The target is a protein phosphatase from Paramecium, possibly just one domain of it.

Target sequence: MFFLFFINIAVQCLQFQSFVHIIPHPDKVAKGGEDAYYANENLLAVADGVGGWNNHGVDPSKYSKTLCENIKEYSHLDNPKQIMQIASELTNHILGSSTLVILKLIDNILNVANIGDCGYTIIRNQEIFHQSEEQQHSFNFPFQLGQQGDSAQLAQEFQHILQINDIIIVGSDGLYDNLDENQILNIINQYGVSQKSAQLLAKTSFQYSLDKKYNSPFAKRAQRSKIKFIGGKSDDITVIVARVINHNEL

Starting minibinder sequence: MDEFDEDDDLRRQFRKLVRYAQEPMLEKYGPDESGFDVDKFDLENEDDVFKAQMFYLRLHRILLQ

In silico complex, binder last:
């Protein structure tokens, strides 16, 4: 009986429908900020160029943007840590440094490589399913790629089994320094997944980043590290909002 | 005293990271009298913090190879 009911179980192929919004730091509007991203139907990536380079005649946006161009070129590879390693090697002739998070969707498995303080959030059934944590050497000193930077071998790795209608948020620290996961959840639960919700997440982060009295996630982490800081954290803000859909829904 | 000195805490944490990176360098390559002195950096100066961080990254990368 069991042998007469051989079921050819096709692996469930999921993909992203994503929306992106960027608000540059007020001092960096003319060049469009120092964040970069790449997104397609099975890969999401955010890079955050390290701003300290500006004081040394180096534009970190060139590093972060080239890094994402190289991620695009190798986005067909399955392993996000391998993509990160190759992209880093190809970019390291450029002065600068950047954090990077890459999310690669293979069938129904989300594969993540993270170096630094970019992050991601998974929302399922209107609740937080997963919230990433930062990778730092010390407070406000993230692991980072660069010519003299950390090796991509030090990237954190995670896997998640996804479901249809899961929602993925990916952002630079401009998002996560200014909104906690419950604030992100409330916006998504109210507005769904669209260009509008990406814009609202970015705009809300920006408004809080200028509020000198707001007890931001950054300020709370500073307090835990015994560092005096009050208010939001002014920064480049990059937000990707993605809905997980069945591949056949194209 | 119970309100902790924020400058001392940040400097202590960063000195700990730098010492962690420098000690294995001395073991692997021998004595180096040109060593990094974190106490010459002003932790209230963002450029000095950046320079110290870039020095740490260079040492840390070498030590992990």
């Amino acid at each position: 009986m069991f042998f007469l009911f051989f079921i050819n179980i096709a692996v469930q192929c999921l993909q992203f429908q994503s929306f992106v919004h960027i608000i540059p730091h007020p001092d960096k509007v003319a060049k469009g900020g120092e964040d970069a991203y790449y997104a397609n139907e099975n890969l999401l990536a955010v890079a955050d160029g390290v701003g300290g380079w500006n004081n040394h005649g180096v534009d970190p946006s060139k590093y972060s943007k080239t890094l994402c161009e190289n991620i695009k070129e190798y986005s067909h590879l399955d392993n996000p840590k391998q993509i990160m390693q190759i992209a880093s090697e190809l970019t390291n002739h450029i002065l600068g440094s950047s954090t990077l998070v890459i999310l690669k969707l293979i069938d129904n498995i989300l594969n993540v490589a993270n170096i630094g303080d970019c992050g991601y959030t998974i929302i399922r059934n209107q609740e937080i399913f997963h919230q990433s944590e930062e990778q730092q050497h010390s407070f406000n000193f993230p692991f980072q790629l660069g010519q003299q930077g950390d090796s991509a071998q030090l990237a954190q790795e995670f896997q998640h089994i996804l479901q249809i209608n899961d929602i993925i948020i990916v952002g630079s620290d401009g998002l996560y320094d200014n909104l906690d996961e419950n604030q992100i959840l409330n916006i998504i639960n109210q507005y769904g997944v669209s260009q509008k919700s990406a814009q609202l997440l970015a705009k809300t982060s920006f408004q809080y980043s200028l509020d000198k009295k707001y007890n931001s996630p950054f300020a709370k982490r500073a307090q835990r590290s015994k560092i005096k800081f009050i208010g939001g954290k002014s920064d480049d803000i990059t937000v990707i909002v993605a809905r997980v859909i069945n591949h056949n829904e194209l | 005293m119970d309100e902790f000195d924020e400058d001392d805490d940040l400097r202590r944490q960063f000195r700990k990271l730098v010492r962690y990176a420098q000690e294995p360098m001395l073991e692997k390559y021998g004595p180096d009298e040109s060593g990094f002195d974190v106490d010459k950096f002003d932790l209230e100066n963002e450029d000095d913090v950046f320079k110290a961080q870039m020095f740490y990254l260079r040492l840390h990368r070498i030590l992990l190879q």

Every structure and every effect on binding described here was computed rather than measured.

## Candidate 1: positions 14 and 17

Two edits were made in the binder's first helix: F to T at position 14 and L to E at position 17. F14 had rested against target F141, while L17 had no consistent contact. Predicted binding was reduced, and the starting design remained the parent. The candidate could not be placed reliably on the target. Making two hydrophobic positions polar may have cost nonpolar contact, but neither edit was tested alone.

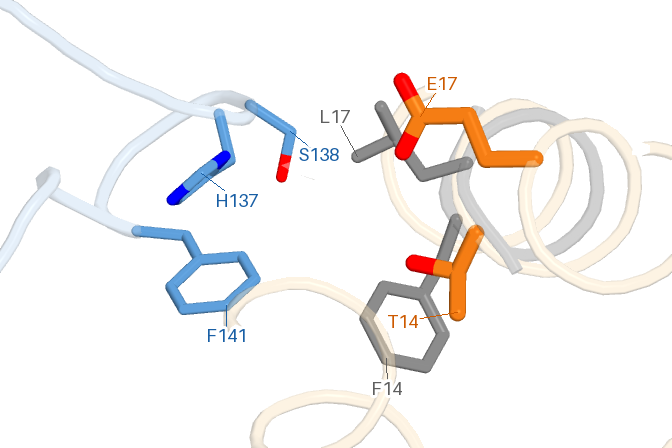
F to T at position 14 and L to E at position 17, overlaid on the parent's pose, with old side chains gray, new ones orange and target H137, S138 and F141 blue. These views use one predicted model apiece and draw its polar contacts as dashes; a bond that most other predictions lack is treated as absent in the text.

## Candidate 2: positions 11 and 14

This candidate combined R to F at position 11 with F to L at position 14. Of the old residues, only F14 had steadily touched the target, at F141. Predicted affinity rose, and both edits were carried forward. L14 still met target F141, F11 found no lasting partner, and binder F4 lost contact with target K226. An aromatic ring thus seemed unnecessary at position 14, although the contacts did not explain the gain.

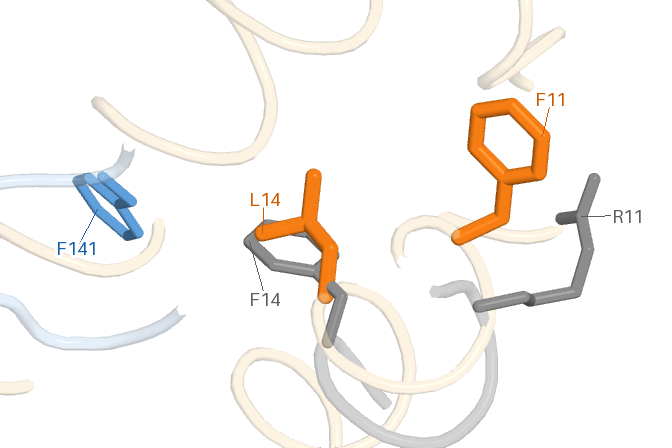
F to L at position 14 and R to F at position 11, with target F141.

## Candidate 3: position 17

The edit was L to N at position 17, where the new parent's leucine lay against target H137 and F141. The candidate underperformed in silico and was dropped. N17 formed a hydrogen bond to target S138 instead. A polar side chain must give up water to make such a bond, so the exchange probably failed to repay the lost hydrophobic packing.

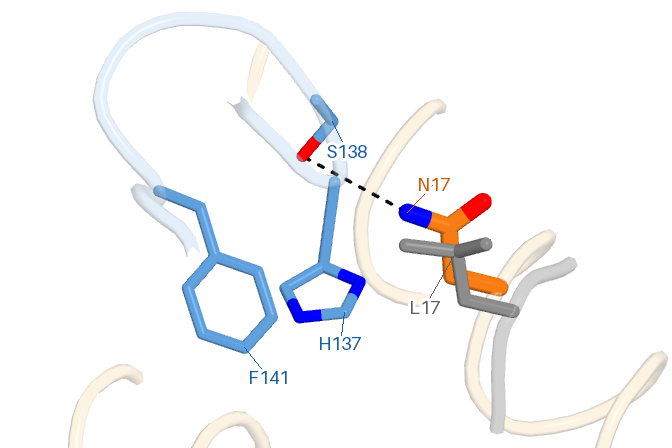
L to N at position 17, with target H137, S138 and F141.

## Candidate 4: position 50

In the binder's second helix, F to N at position 50 replaced a ring that sat against target G52, W53 and H56. Predicted affinity fell sharply, so F50 stayed. No trustworthy bound arrangement emerged. A small amide presumably could not replace a broad, flat ring beside aromatic residues and the backbone that glycine leaves exposed.

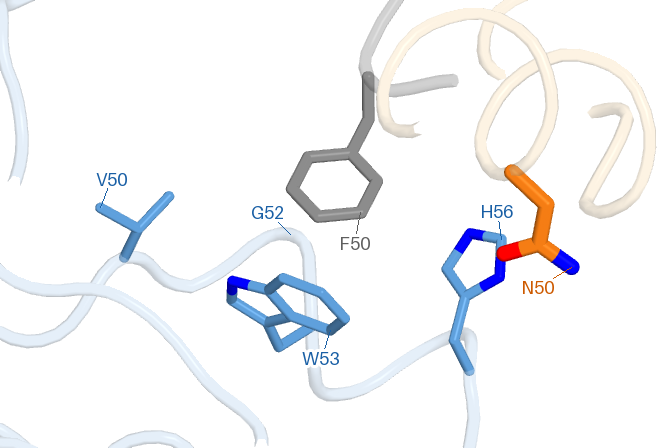
F to N at position 50, overlaid on the parent's pose, with target V50, G52, W53 and H56.

## Candidate 5: position 50

F to L at position 50 put an aliphatic side chain in place of the same ring, next to target G52, W53 and H56. Predicted binding was greatly reduced, and the parent was retained. The model gave no dependable placement. Since leucine is also nonpolar, this site appeared to need the right size and shape as well as hydrophobicity.

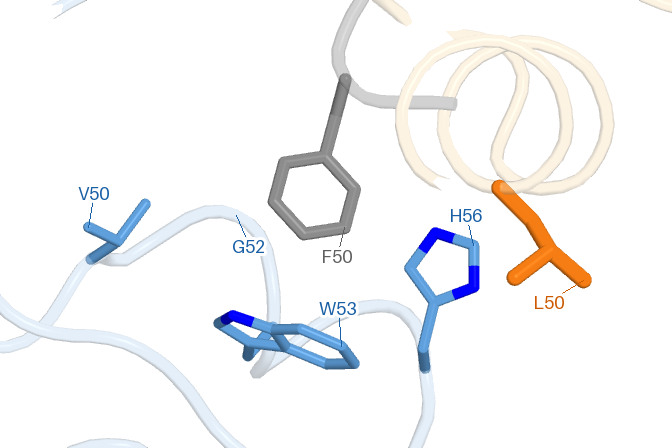
F to L at position 50, overlaid on the parent's pose, with target V50, G52, W53 and H56.

## Candidate 6: positions 10, 12 and 41

Three edits came together: L to G at position 10 and R to D at position 12 in the first helix, and F to L at position 41 in a loop. L10 had touched target I227, while the others had no regular partners. The candidate outperformed the parent by a wide margin in silico and replaced it.

The backbone of G10 hydrogen-bonded to the backbone of target S225. Binder F11 now met target I227, while binder L64 lost contact with target L154. Removing a side chain may have let the backbones approach, but no single edit could be credited.

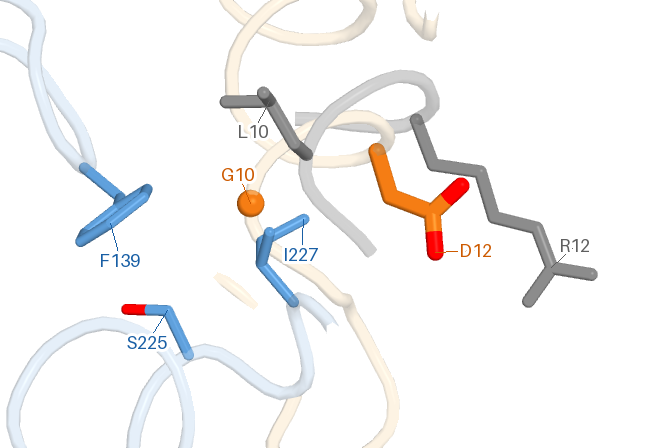
L to G at position 10 and R to D at position 12, with target F139, S225 and I227.

## Candidate 7: position 57

L to Y at position 57 enlarged a second-helix residue nestled against target H137, F141 and Q144. Predicted affinity fell, and L57 was kept.

Y57 hydrogen-bonded to target H137 and D150 and lay against F141, Q144 and the stretch from Q148 to D150. Binder D9 reached target I227, and binder Q13 bonded to the backbone of target F139, but binder Y56 and R58 lost target H137 and Q148, respectively. The larger ring may have shifted the binder into a poorer fit despite the new hydrogen bonds.

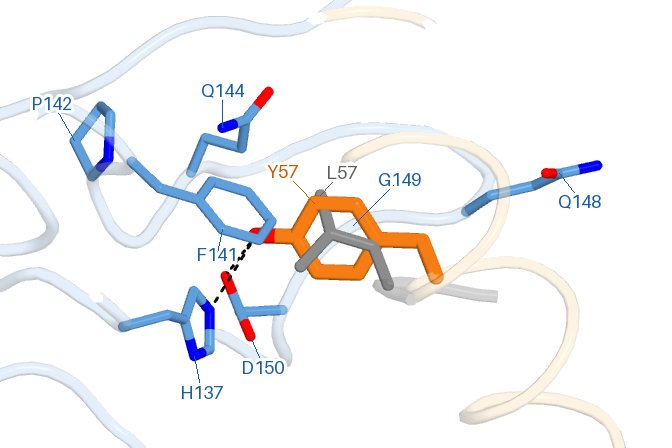
L to Y at position 57, with target residues including H137, F141, Q144 and D150.

## Candidate 8: position 57

The same leucine, in contact with target H137, F141 and Q144, underwent the edit L to P at position 57. This candidate severely underperformed in silico and was discarded. Its position on the target was uncertain. Proline lacks the backbone hydrogen needed for helical bonding, so it probably distorted the second helix besides removing leucine's packing.

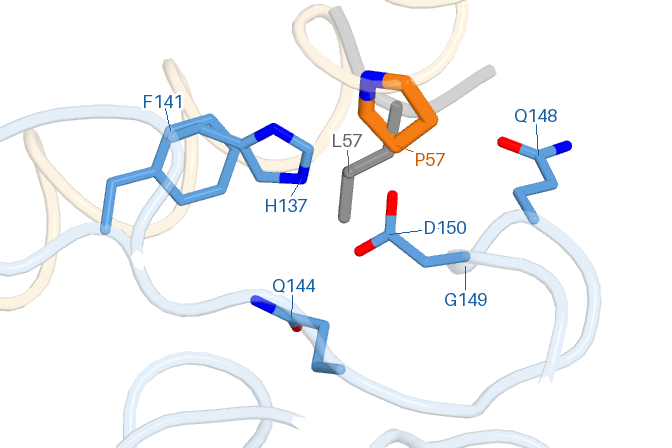
L to P at position 57, with target residues including H137, F141 and Q144.

## Candidate 9: position 56

Y to F at position 56 removed the hydroxyl from a second-helix ring touching target H137 and F141. Predicted binding was essentially unchanged, and the parent kept Y56. F56 made the same contacts, suggesting that the ring did the work and the hydroxyl added little.

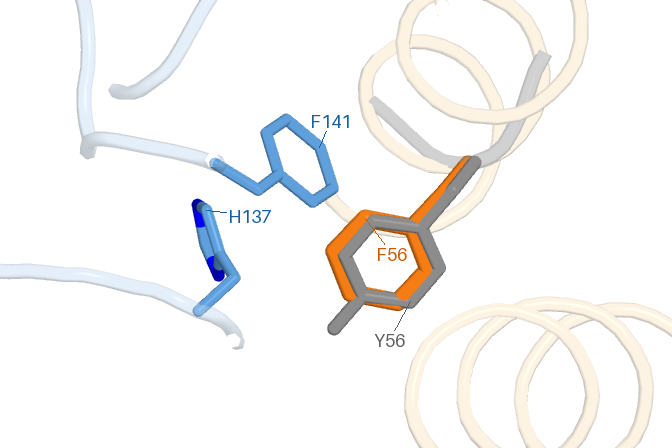
Y to F at position 56, with target H137 and F141.

## Candidate 10: position 7

D to E at position 7 lengthened an acidic loop residue that only grazed target K226. Predicted affinity held about level, and the edit was not adopted. E7 brushed K226 just as lightly. With the charge preserved at such a marginal contact, the extra reach probably mattered little.

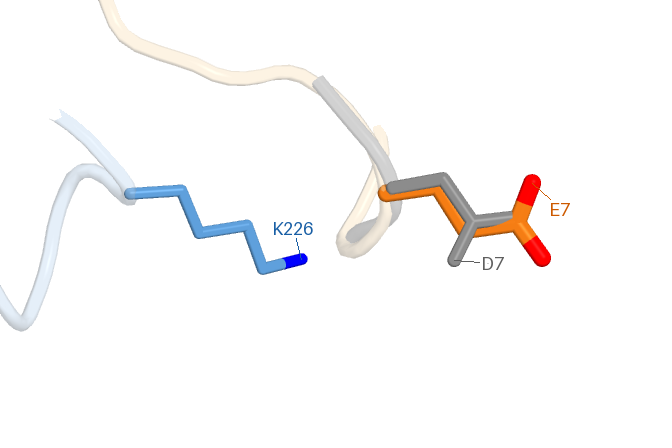
D to E at position 7, with target K226.

## Candidate 11: positions 17 and 50

L to T at position 17 was paired with F to M at position 50. L17 had contacted target H137 and F141, and F50 had covered target G52, W53 and H56. Predicted affinity fell steeply, leaving the parent in place. No reliable complex was obtained. Threonine is smaller and more polar than leucine, and methionine lacks a flat ring, so both patches may have suffered, in unknown proportion.

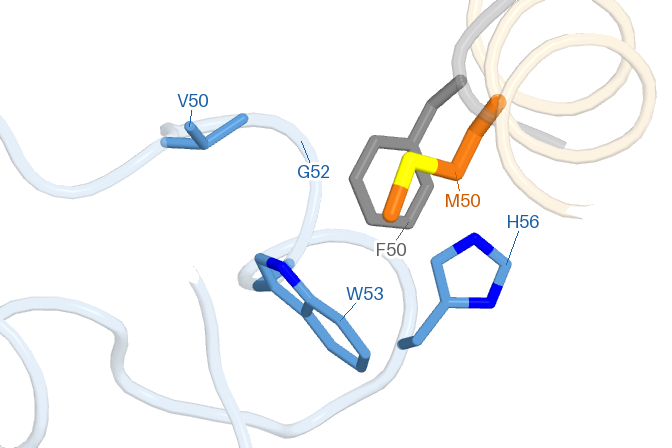
F to M at position 50, with target V50, G52, W53 and H56.

## Candidate 12: position 10

G to W at position 10 added a large side chain where glycine had bonded, backbone to backbone, with target S225. Predicted binding was reduced, so G10 remained. W10 lay against target F139 and I227 and hydrogen-bonded to the F139 backbone. The S225 bond disappeared, as did the contacts of binder D9 and F11 with target K226 and I227. The bulk likely disturbed the close approach that glycine allowed.

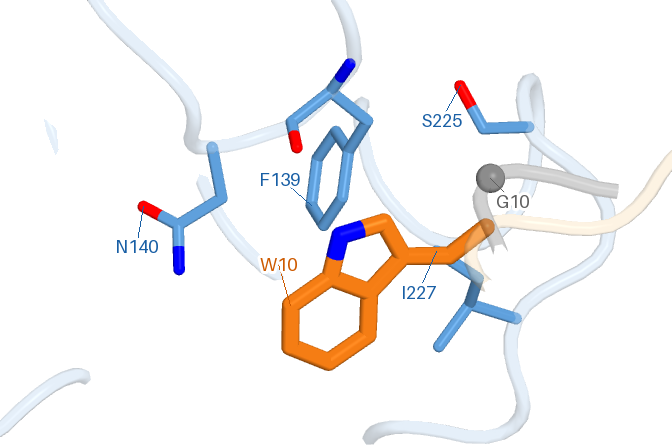
G to W at position 10, with target F139, N140, S225 and I227.

## Candidate 13: positions 19, 51 and 54

The edits were R to K at position 19, K to A at position 51 and M to Q at position 54. R19, in the first helix, had no stable contact; in the second, K51 touched target H56 and M54 touched target W53. The candidate roughly matched the parent in silico and was not carried forward.

K19 remained unengaged and A51 lost target H56, while Q54 kept target W53 and hydrogen-bonded to target Q144. Binder D47 moved its hydrogen bond from target H56 to N55. Gains and losses may have cancelled, or each may have been minor.

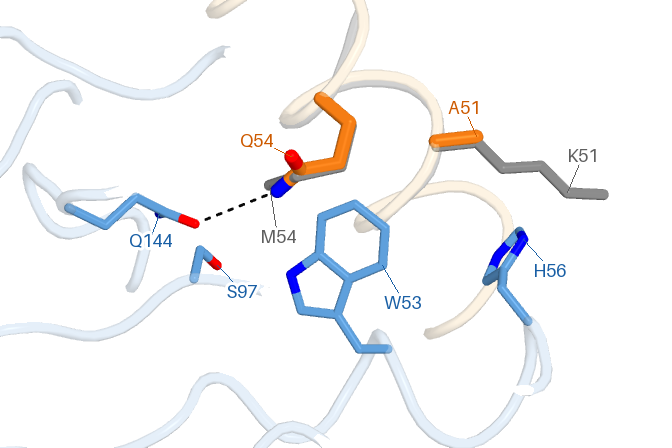
M to Q at position 54 and K to A at position 51, with target W53, H56, S97 and Q144.

## Candidate 14: positions 17, 47 and 50

This candidate carried L to Q at position 17, D to P at position 47 and F to K at position 50. In the parent, L17 met target H137 and F141, D47 hydrogen-bonded to target H56, and F50 lay on target G52, W53 and H56. Predicted binding was strongly reduced, and none of the edits was kept. The binding geometry was unresolved. Polar residues at two hydrophobic contacts and a proline in the second helix were all plausible causes, but could not be separated.

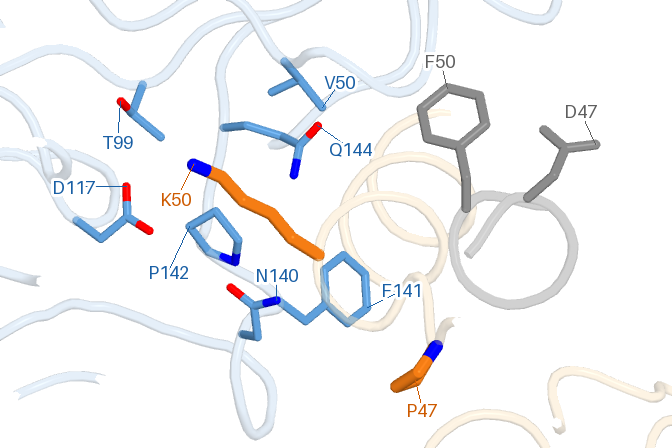
F to K at position 50 and D to P at position 47, overlaid on the parent's pose, with target residues including V50, N140, F141 and Q144.

## Candidate 15: position 31

P to I at position 31 altered a loop residue with no persistent target contact. Predicted binding was improved, and the candidate became the parent. I31 also made no steady contact, but binder R61 now packed against target G149 and binder L64 regained target L154. The effect was presumably indirect: releasing proline's backbone constraint may have helped the second helix settle.

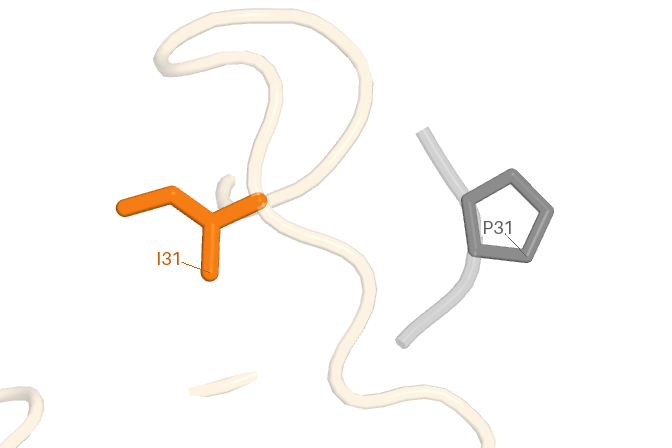
P to I at position 31, with the old binder overlaid on the new pose and no target residue near enough to draw.

## Candidate 16: position 50

F to I at position 50 replaced the ring that, in this parent, touched target V50, G52, W53 and H56. The candidate underperformed in silico and was set aside. I50 reached only target G52 and N55. Binder D47 switched its hydrogen bond from target H56 to N55, binder M54 replaced K51 against target H56, and binder F4 lost target S138. As with the other replacements here, the side chain probably could not cover the surface that phenylalanine did.

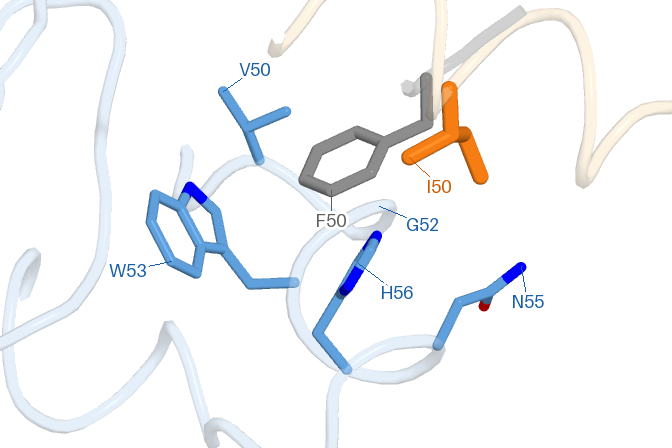
F to I at position 50, with target V50, G52, W53, N55 and H56.

## The best design and what the target favors

Candidate 15 was the best overall, with predicted binding greatly improved over the start. It carried L to G at position 10, R to F at position 11, R to D at position 12, F to L at position 14, P to I at position 31 and F to L at position 41. Its interface was modelled with confidence.

Final sequence: MDEFDEDDDGFDQLRKLVRYAQEPMLEKYGIDESGFDVDKLDLENEDDVFKAQMFYLRLHRILLQ

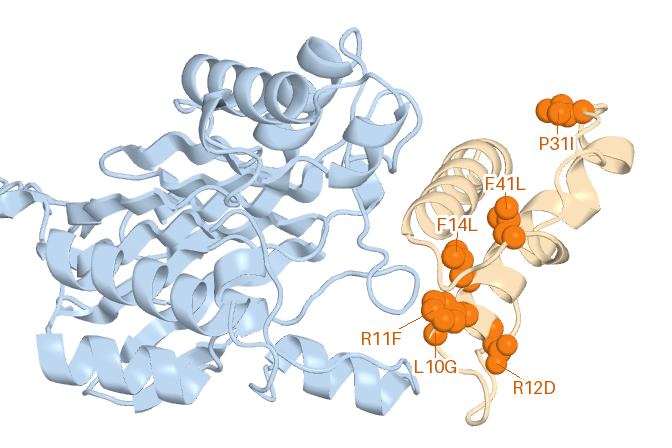
The final complex, with the target pale blue, the binder pale orange and side chains that differ from the start as orange spheres.

The predictions favored nonpolar cover for two target patches. The patch at V50, G52, W53 and H56 preferred phenylalanine at binder position 50 to every alternative tried. Around target H137 and F141, the favored binder residues were leucines at 14, 17 and 57, with either tyrosine or phenylalanine at 56.

Near target S225 and I227, the predictions favored glycine at binder position 10, with F11 packing alongside. Hydrogen bonds from binder D47 to target H56 and from binder R61 to the backbone of target G149 completed the interface, though neither was tested alone. Binder positions 7, 19, 51 and 54 tolerated the edits tried, and isoleucine was preferred to proline at loop position 31.

The predictions argued against polar residues at binder positions 17 and 50, aliphatic substitutes for F50, large rings at 10 or 57, and proline within the second helix at 57. New hydrogen bonds did not raise predicted affinity when they displaced the packing around positions 10, 17 or 57 of an otherwise unchanged parent.